# Design review: an antibody Fv against a halobacterial HicA family toxin

The starting design was an antibody Fv modelled against a HicA family toxin from a type II toxin-antitoxin system of Halobacteria. Nothing was measured: all structures and outcomes here were computed.

Target sequence: MADPLRADAGELTAEEILTALHDGRRVIVKTEMLGSKHEITLRHDGGVYYCDTPTTLHKHESTEEMRQCIQNQGYAAD

Starting design: VH: QVQLVQSGAEVKKPGASVKVSCKAFGYNFLASLIHWVRQAPGQGLEWVGWILINLGDTRYAQKFQGRVTMTRDTSISTAYMELSRLRSDDTAVYYCARANKQAVGRFISWGQGTMVTVSS VL: DIQMTQSPSSVSASVGDRVTIACQASQYIDDDLNWYQQRPGKAPQLLIYKASSLHSGVPSRFSGSGSGTDFTLTINSLQPEDFATYYCQQYYSETLTFGGGTKLEIK

Co-folded model of the target and the binder:
Amino acid sequence: MADPLRADAGELTAEEILTALHDGRRVIVKTEMLGSKHEITLRHDGGVYYCDTPTTLHKHESTEEMRQCIQNQGYAAD
Amino acid sequence: QVQLVQSGAEVKKPGASVKVSCKAFGYNFLASLIHWVRQAPGQGLEWVGWILINLGDTRYAQKFQGRVTMTRDTSISTAYMELSRLRSDDTAVYYCARANKQAVGRFISWGQGTMVTVSS
Amino acid sequence: DIQMTQSPSSVSASVGDRVTIACQASQYIDDDLNWYQQRPGKAPQLLIYKASSLHSGVPSRFSGSGSGTDFTLTINSLQPEDFATYYCQQYYSETLTFGGGTKLEIK
């Protein structure tokens, strides 16, 4: 049983996030946008990466696609 | 290393315009906002507005509506603030500051500041 | 716009002292409050976000507390490099505002 890793957006590097996902942990990213607060769940299950946002579930089939998503969306430190 | 480098000091007459640049290094410019904050000599910090870099959307403080324009050029990782119809009380140091687009109110890196002096 | 009132406007203290700075919002802002440090002649730097979360690399002698309208920045065991002006900033509304600043001077 792996506890989720919780972090504020920009707190962890993309590699720290990916390491946690590969260790079987969910990563919960807390975001703050213009009067709105949300949590984004990142996970890796069965070789597929998921970004579970409040509006849409996004899937990525490779580590590189997931890394780019994490970086472009602002979930990780630069 | 993350760095925001601003254009040099400007001296302007009342009624003129000024355009300050802010060049970004060492981070994902498209995943950010650039805020502009000014500080008159001996005074506190005053928020001017922001620009969301990937979409170009802007938000300005009420007192600057109609006089300020914020733009960016993503090909050279540079944000700009143009302030028109200058008056003496616009004399200030103008800072750019970056925020992550997922934490928009948190100003995590700042430029060195650009002194704008407005005098007759 | 949400008005942010800081007190005191200035404070003198000695190295090793505990210093407390207050910030009050004109309306409810949840915990959407940040603290910045500005050393003379320098750009501001982020210290605290979300009222109480320490920004990366900030010494643990800095702490923040509060929610709603009343917020506090505390510096335990003041160091020589802590002489600066401190600003609170709300991001609850889409129009961001800063407090007027608190200047911390060494005795």
């Amino acid at each position: 049983m792996a506890d989720p890793l919780r972090a504020d957006a920009g707190e962890l590097t993309a590699e720290e996030i990916l390491t946690a996902l590969h260790d079987g942990r969910r990563v919960i990213v807390k975001t703050e946008m213009l009067g709105s607060k949300h949590e984004i769940t990142l996970r890796h299950d069965g070789g597929v990466y998921y970004c579970d946002t409040p509006t849409t579930l996004h899937k990525h089939e490779s580590t590189e696609e997931m890394r780019q998503c994490i970086q472009n969306q602002g979930y990780a430190a630069d | 290393q993350v760095q925001l480098v601003q254009s040099g000091a400007e001296v302007k007459k009342p009624g003129a315009s000024v355009k300050v640049s802010c060049k970004a290094f060492g981070y994902n410019f498209l995943a950010s906002l650039i805020h502009w904050v000014r500080q008159a000599p001996g005074q506190g910090l005053e928020w001017v507005g922001w620009i969301l870099i990937n979409l170009g959307d802007t938000r300005y403080a009420q007192k600057f509506q109609g006089r300020v324009t914020m733009t960016r050029d993503t090909s050279i990782s540079t944000a700009y603030m143009e302030l028109s119809r200058l008056r003496s009380d616009d004399t200030a140091v103008y800072y750019c500051a970056r925020a992550n687009k997922q934490a928009v109110g948190r100003f995590i890196s700042w430029g060195q500041g650009t002194m704008v002096t407005v005098s007759s | 716009d949400i008005q942010m009132t800081q007190s005191p406007s200035s404070v003198s203290a000695s190295v090793g002292d505990r210093v407390t700075i207050a910030c009050q919002a004109s309306q409810y802002i949840d915990d959407d409050l940040n603290w910045y440090q500005q050393r003379p002649g320098k750009a501001p730097q982020l210290l605290i976000y979300k009222a109480s979360s320490l920004h990366s690399g900030v010494p643990s002698r800095f702490s923040g507390s509060g929610s709603g309208t009343d917020f506090t920045l505390t510096i335990n065991s003041l160091q020589p490099e802590d002489f600066a002006t401190y600003y609170c900033q709300q991001y609850y509304s889409e129009t961001l505002t800063f407090g007027g600043g608190t200047k911390l001077e060494i005795k």

Binder residues carry the prefix H: for the heavy chain or L: for the light chain, and target residues have none. Numbering runs sequentially along each chain and follows no antibody scheme.

CDR-H3 lay along a target strand, with the backbones of H:Q102 and H:V104 hydrogen bonded to that of E32. The same loop touched the end of a helix and the stretch after it, from N72 to Y75. H:W50 and H:V104 rested against L34. The light chain supplied mostly polar contacts: acidic CDR-L1 residues met K37, while L:K50 and L:Y91 engaged E32.

Each design was compared with the reference, meaning the best design up to that point, initially the starting one.

## Design 1: L:D30→W

L:D30, in CDR-L1, formed a salt bridge with K37. The predicted effect of tryptophan there was negative, and the mutation was dropped. The complex could not be modelled reliably, so the new contacts were unknown. A bulky neutral ring probably suited the lysine less well than a carboxylate did.

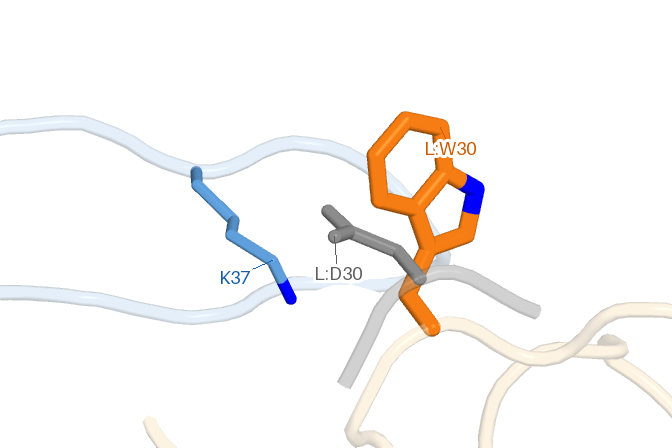
L:D30→W beside target K37, with the old side chain in gray, the new one in orange and the target in blue. Dashes in these pictures mark polar contacts in a single prediction; the discussion ignores those that don't recur across predictions.

## Design 2: H:R106→V

In CDR-H3, H:R106 donated a hydrogen bond to the backbone of A9. Replacing it with valine was expected to hurt badly, so arginine stayed. No dependable placement of the binder emerged. Valine is short and has no side-chain donor, and plausibly could neither reach the A9 loop nor complement the acidic residues nearby.

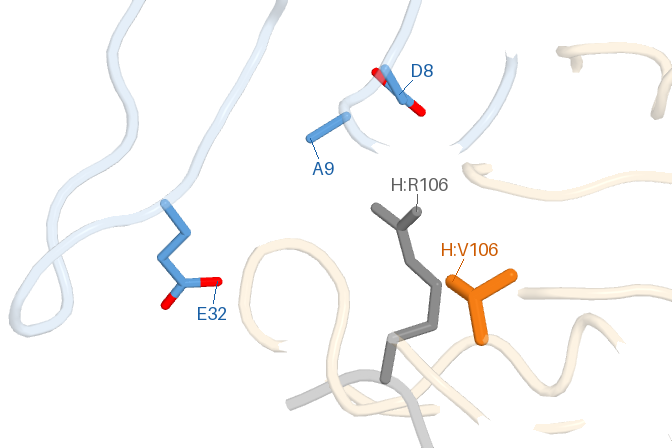
H:R106→V with target D8, A9 and E32.

## Design 3: H:K101→L

H:K101, also in CDR-H3, lay against Q73 and hydrogen bonded to the backbone of N72. Leucine was predicted to be harmful and was not kept. The binding geometry was uncertain. Carbonyls at the end of a helix often welcome a positive donor, which leucine could not have provided.

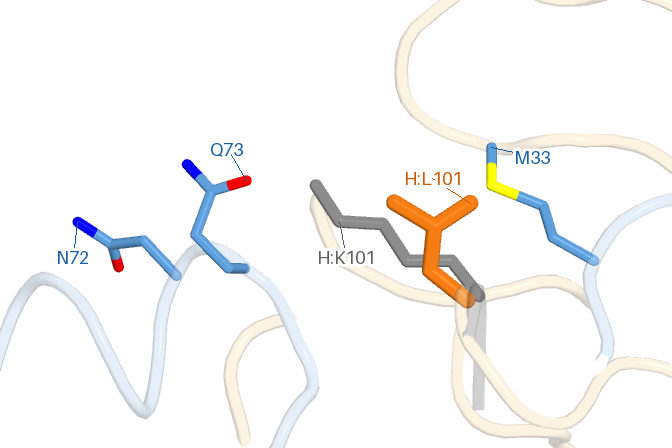
H:K101→L with target M33, N72 and Q73.

## Design 4: H:Q102→L

Besides pairing with the E32 backbone, H:Q102 touched T31, G74 and Y75 and hydrogen bonded to the backbone of Q73. Leucine had a positive predicted effect, and this design became the reference.

H:L102 gave up the bond to Q73, retained the other contacts and reached A9 and M33 as well. Elsewhere, L:K50 lost both its salt bridge to D8 and its unfavorable closeness to K30. The likely explanation was that this largely nonpolar hollow preferred a hydrocarbon to an amide, which is costly to strip of water.

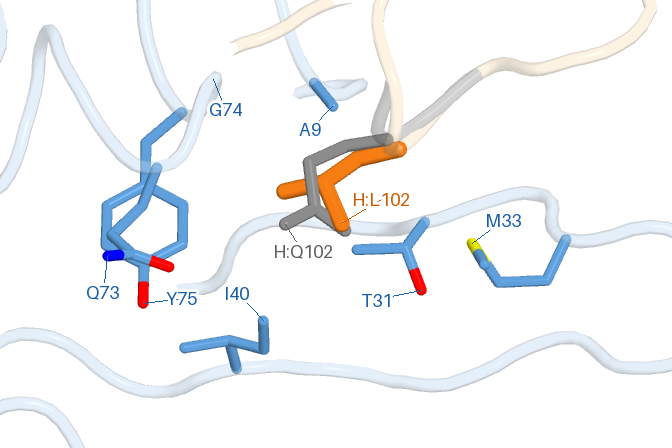
H:Q102→L among target A9, T31, M33, Q73, G74 and Y75.

## Design 5: H:R106→Q

In the new reference, H:R106 formed a salt bridge with E32. The predicted effect of glutamine was strongly negative, and the reference stood. The modelled arrangement was too doubtful for contacts to be read. Together with the valine result, this suggested that polarity alone was insufficient and that arginine's charge or reach mattered.

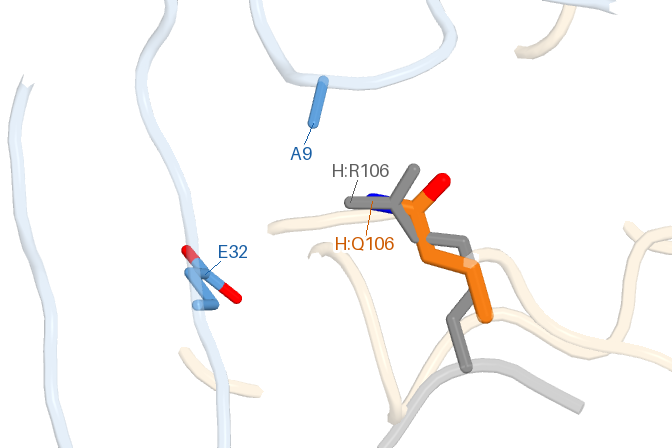
H:R106→Q with target A9 and E32.

## Design 6: L:K50→L

L:K50, in CDR-L2, leaned on E32 and formed a salt bridge with it, but also sat near the positive K37. Leucine was predicted to be harmless, though no improvement, and was not adopted. It still touched E32, as H:A103 now did too. Losing an attraction may have been offset by removing a repulsion.

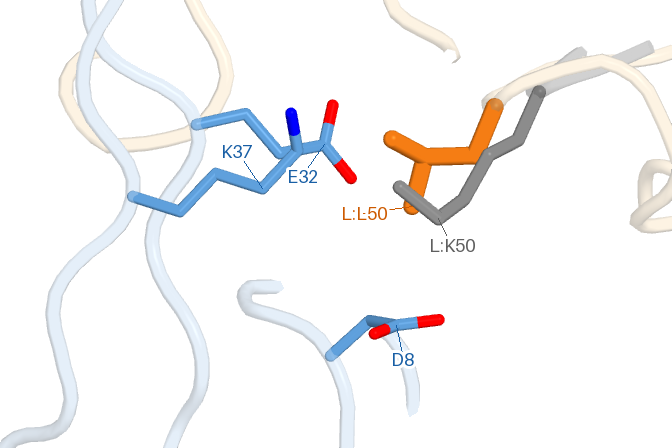
L:K50→L with target D8, E32 and K37.

## Design 7: L:E94→K

L:E94, in CDR-L3, rested against L34. Reversing its charge was expected neither to help nor to hurt, leaving the reference unchanged. Lysine only grazed L34, and H:R106 lost its salt bridge to E32. The sign of the charge seemed unimportant beside this nonpolar target residue.

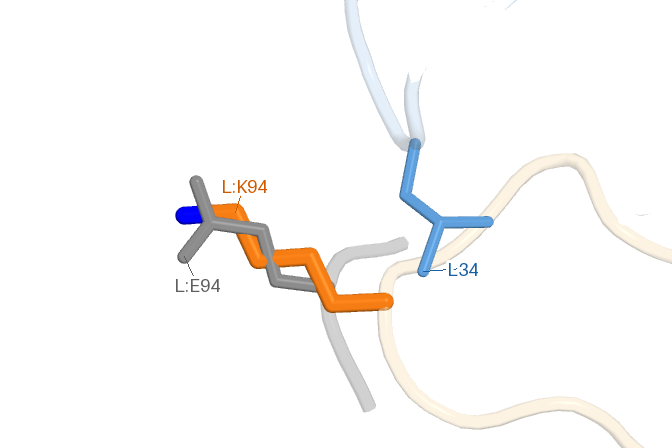
L:E94→K beside target L34.

## Design 8: L:K50→Y

Tyrosine replaced the lysine that paired with E32 and lay close to K37. The predicted effect was neutral, so lysine remained. The ring contacted D8, K30 and E32, and its hydroxyl hydrogen bonded to E32. This broader contact brought no advantage, suggesting that the position contributed little on balance.

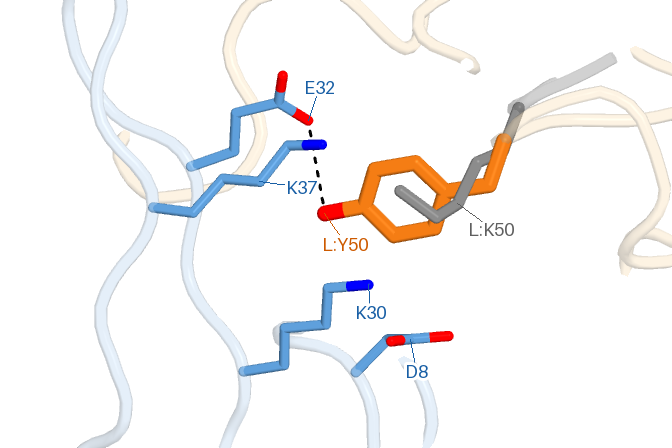
L:K50→Y with target D8, K30, E32 and K37.

## Design 9: L:K50→N

The same lysine, salt bridged to E32, was changed to the shorter asparagine. This too was predicted to be harmless without being helpful, and it was set aside. Asparagine made only glancing contact with D8 and E32, and the bridge from H:R106 to E32 disappeared. With aliphatic, aromatic and small polar replacements all tolerated, the position appeared permissive.

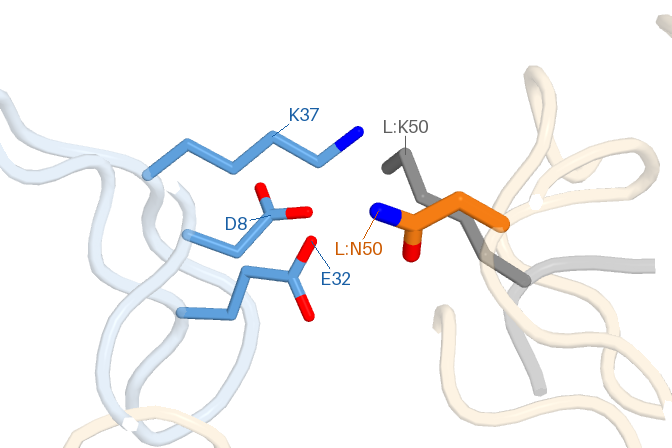
L:K50→N with target D8, E32 and K37.

## Design 10: H:L102→I

H:L102 sat among A9, T31, M33, G74 and Y75, its backbone bonded to that of E32. Its isomer was expected to hurt, and leucine was retained. Isoleucine had the same partners, so the contacts did not explain the result. Branching closer to the backbone may have fitted the hollow less comfortably.

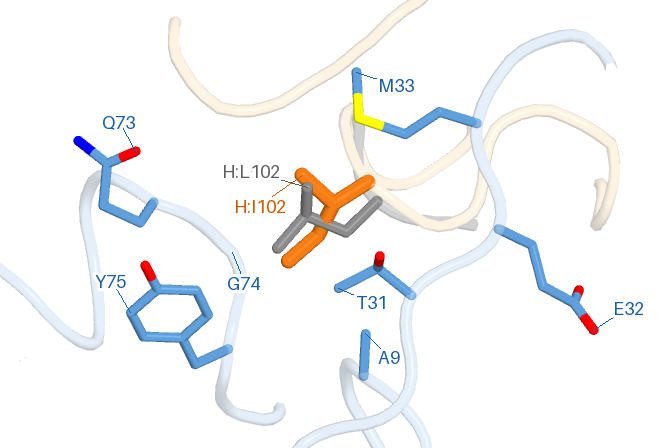
H:L102→I among target A9, T31, E32, M33, G74 and Y75.

## Design 11: H:A103→V

H:A103 lay between the CDR-H3 residues that paired with the target strand, yet only brushed E32. Valine was predicted to be helpful and joined H:Q102→L in the reference.

The larger side chain pressed against A9 and E32. H:N100 also gained contact with A9, and H:R106 added salt bridges to D8 and E11. Valine favors extended backbones, so it may have steadied the loop while filling spare room.

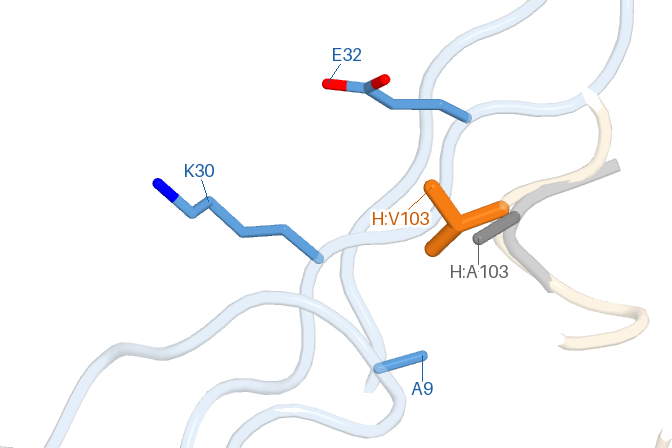
H:A103→V with target A9, K30 and E32.

## Design 12: H:R106→K

By now H:R106 formed salt bridges with D8, E11 and E32. Lysine, which preserved the charge, had a negative predicted effect and was rejected. It held no lasting contact with the target, and L:Y49 lost a hydrogen bond to E11. Charge alone apparently fell short: arginine's broad guanidinium group can engage several acceptors in a way that lysine's amine cannot easily match.

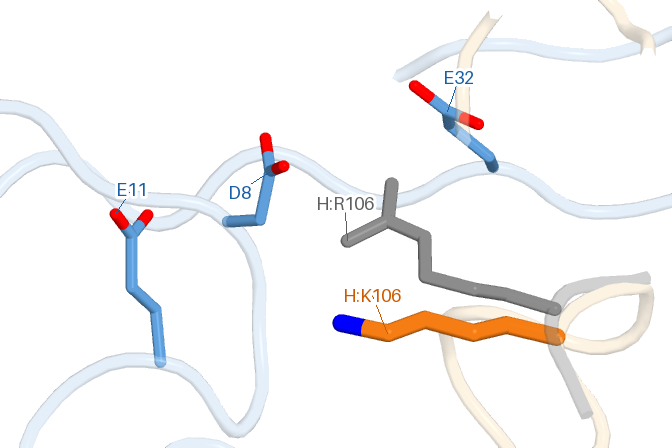
H:R106→K with target D8, E11 and E32.

## Design 13: H:L102→D

In this reference, H:L102 touched A9, T31, G74 and Y75 and kept its backbone pairing with E32. Aspartate was predicted to be very harmful, so leucine again stayed. The binder could not be positioned with any certainty. Burying a carboxylate in a largely nonpolar hollow would be costly, which probably accounted for the result.

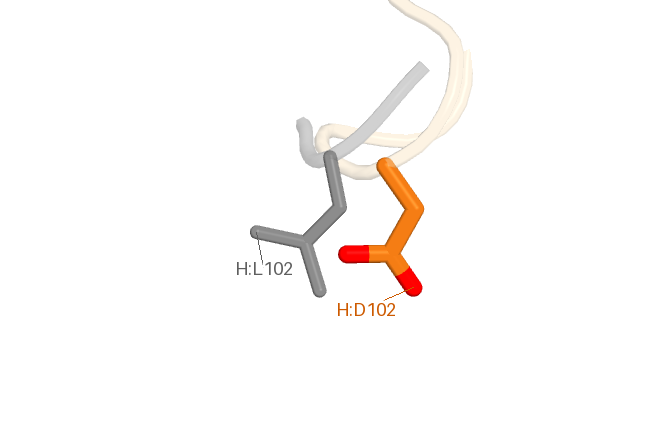
H:L102→D, with the old binder laid onto the new pose and no target residue near enough to draw.

## Design 14: L:T95→P

L:T95, in CDR-L3, had no persistent contact with the target. Proline there was expected to help and was carried forward into the reference.

It made no stable contact either, but L:Y92 gained a backbone-to-backbone hydrogen bond with G35, while H:R106 lost its bridge to E11. The benefit was probably indirect, with proline restricting CDR-L3 to a shape that presented its backbone to the target loop.

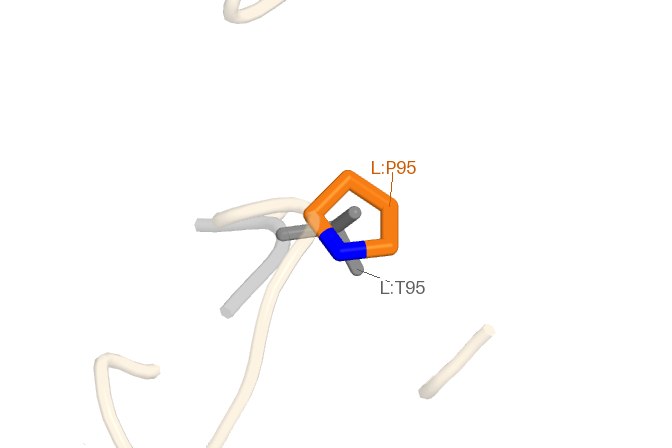
L:T95→P, with no target residue near enough to draw.

## Design 15: L:E94→A

L:E94, now next to the proline, still lay against L34. The predicted effect of trimming it to alanine was positive, making this design the reference.

Alanine scarcely reached L34. H:R106 regained its bridge to E11, while H:Y27 and H:N28 lost their contacts with D78. These mixed changes offered no clear explanation. Since lysine had been neutral here, removing the negative charge was perhaps less important than having a small, uncharged residue, although lysine had been tried on an earlier reference.

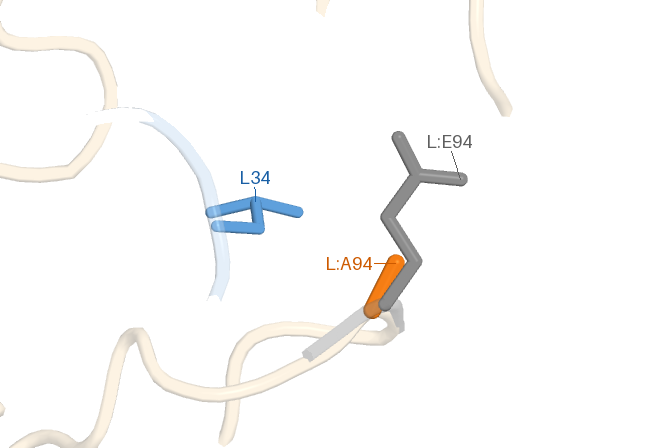
L:E94→A beside target L34.

## Design 16: L:S93→N

L:S93, in the same loop, made only marginal contact with L34. Asparagine was predicted to make no appreciable difference, and serine was kept. The new side chain skimmed L34 just as lightly, as might be expected at the rim of an interface.

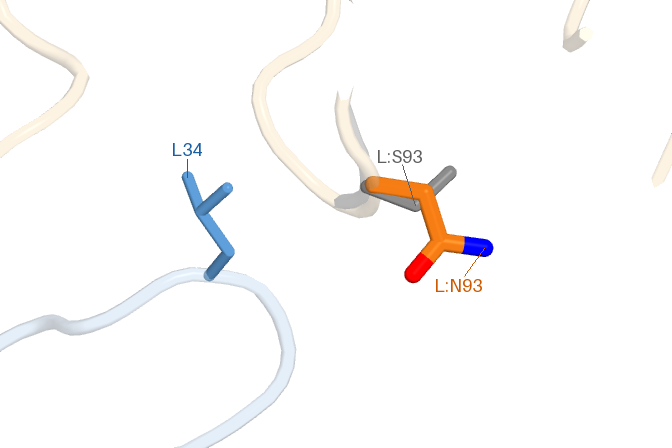
L:S93→N beside target L34.

## Final design: H:Q102→L + H:A103→V + L:E94→A + L:T95→P

Design 15 was the best of the series. Its combined predicted effect relative to the start was strongly positive, and its interface was modelled with confidence.

Final sequence: VH: QVQLVQSGAEVKKPGASVKVSCKAFGYNFLASLIHWVRQAPGQGLEWVGWILINLGDTRYAQKFQGRVTMTRDTSISTAYMELSRLRSDDTAVYYCARANKLVVGRFISWGQGTMVTVSS VL: DIQMTQSPSSVSASVGDRVTIACQASQYIDDDLNWYQQRPGKAPQLLIYKASSLHSGVPSRFSGSGSGTDFTLTINSLQPEDFATYYCQQYYSAPLTFGGGTKLEIK

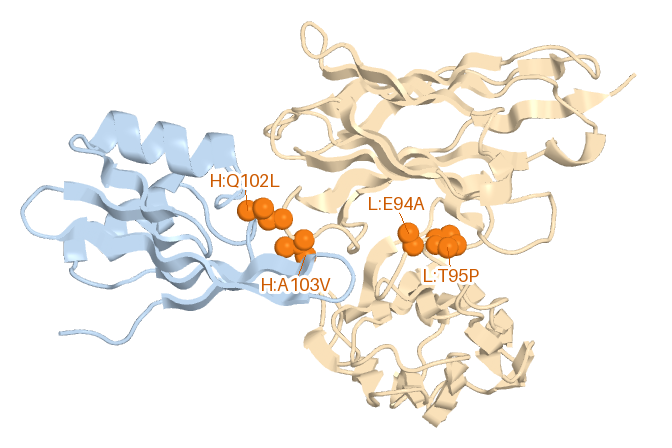
The final complex, with the target in pale blue, the binder in pale orange and the side chains that differ from the start as orange spheres.

## What the predictions favored on this target

The predictions favored a CDR-H3 that paired its backbone with E32 and carried nonpolar side chains along that stretch. At H:102, leucine suited the hollow lined by A9, T31, G74 and Y75 better than glutamine or isoleucine, and far better than aspartate. At H:103, valine was preferred to alanine. Long basic residues were favored on either side: lysine at H:101 for the helix end at N72, and specifically arginine at H:106 for the acidic patch of D8, E11 and E32.

On the light chain, the models preferred aspartate to tryptophan at L:30, facing K37, and favored a small alanine at L:94 followed by proline at L:95, near the L34–G35 loop. L:50 and L:93 tolerated the substitutions tried without gaining from them. H:W50, H:V104 and L:Y91 contacted the target in both the starting and final designs but were never varied.

The changes to avoid, by these predictions, were above all an acid at H:102 and a neutral replacement for H:R106, followed by hydrophobic replacements for H:K101 or L:D30. Even the conservative swaps H:L102→I and H:R106→K were expected to hurt.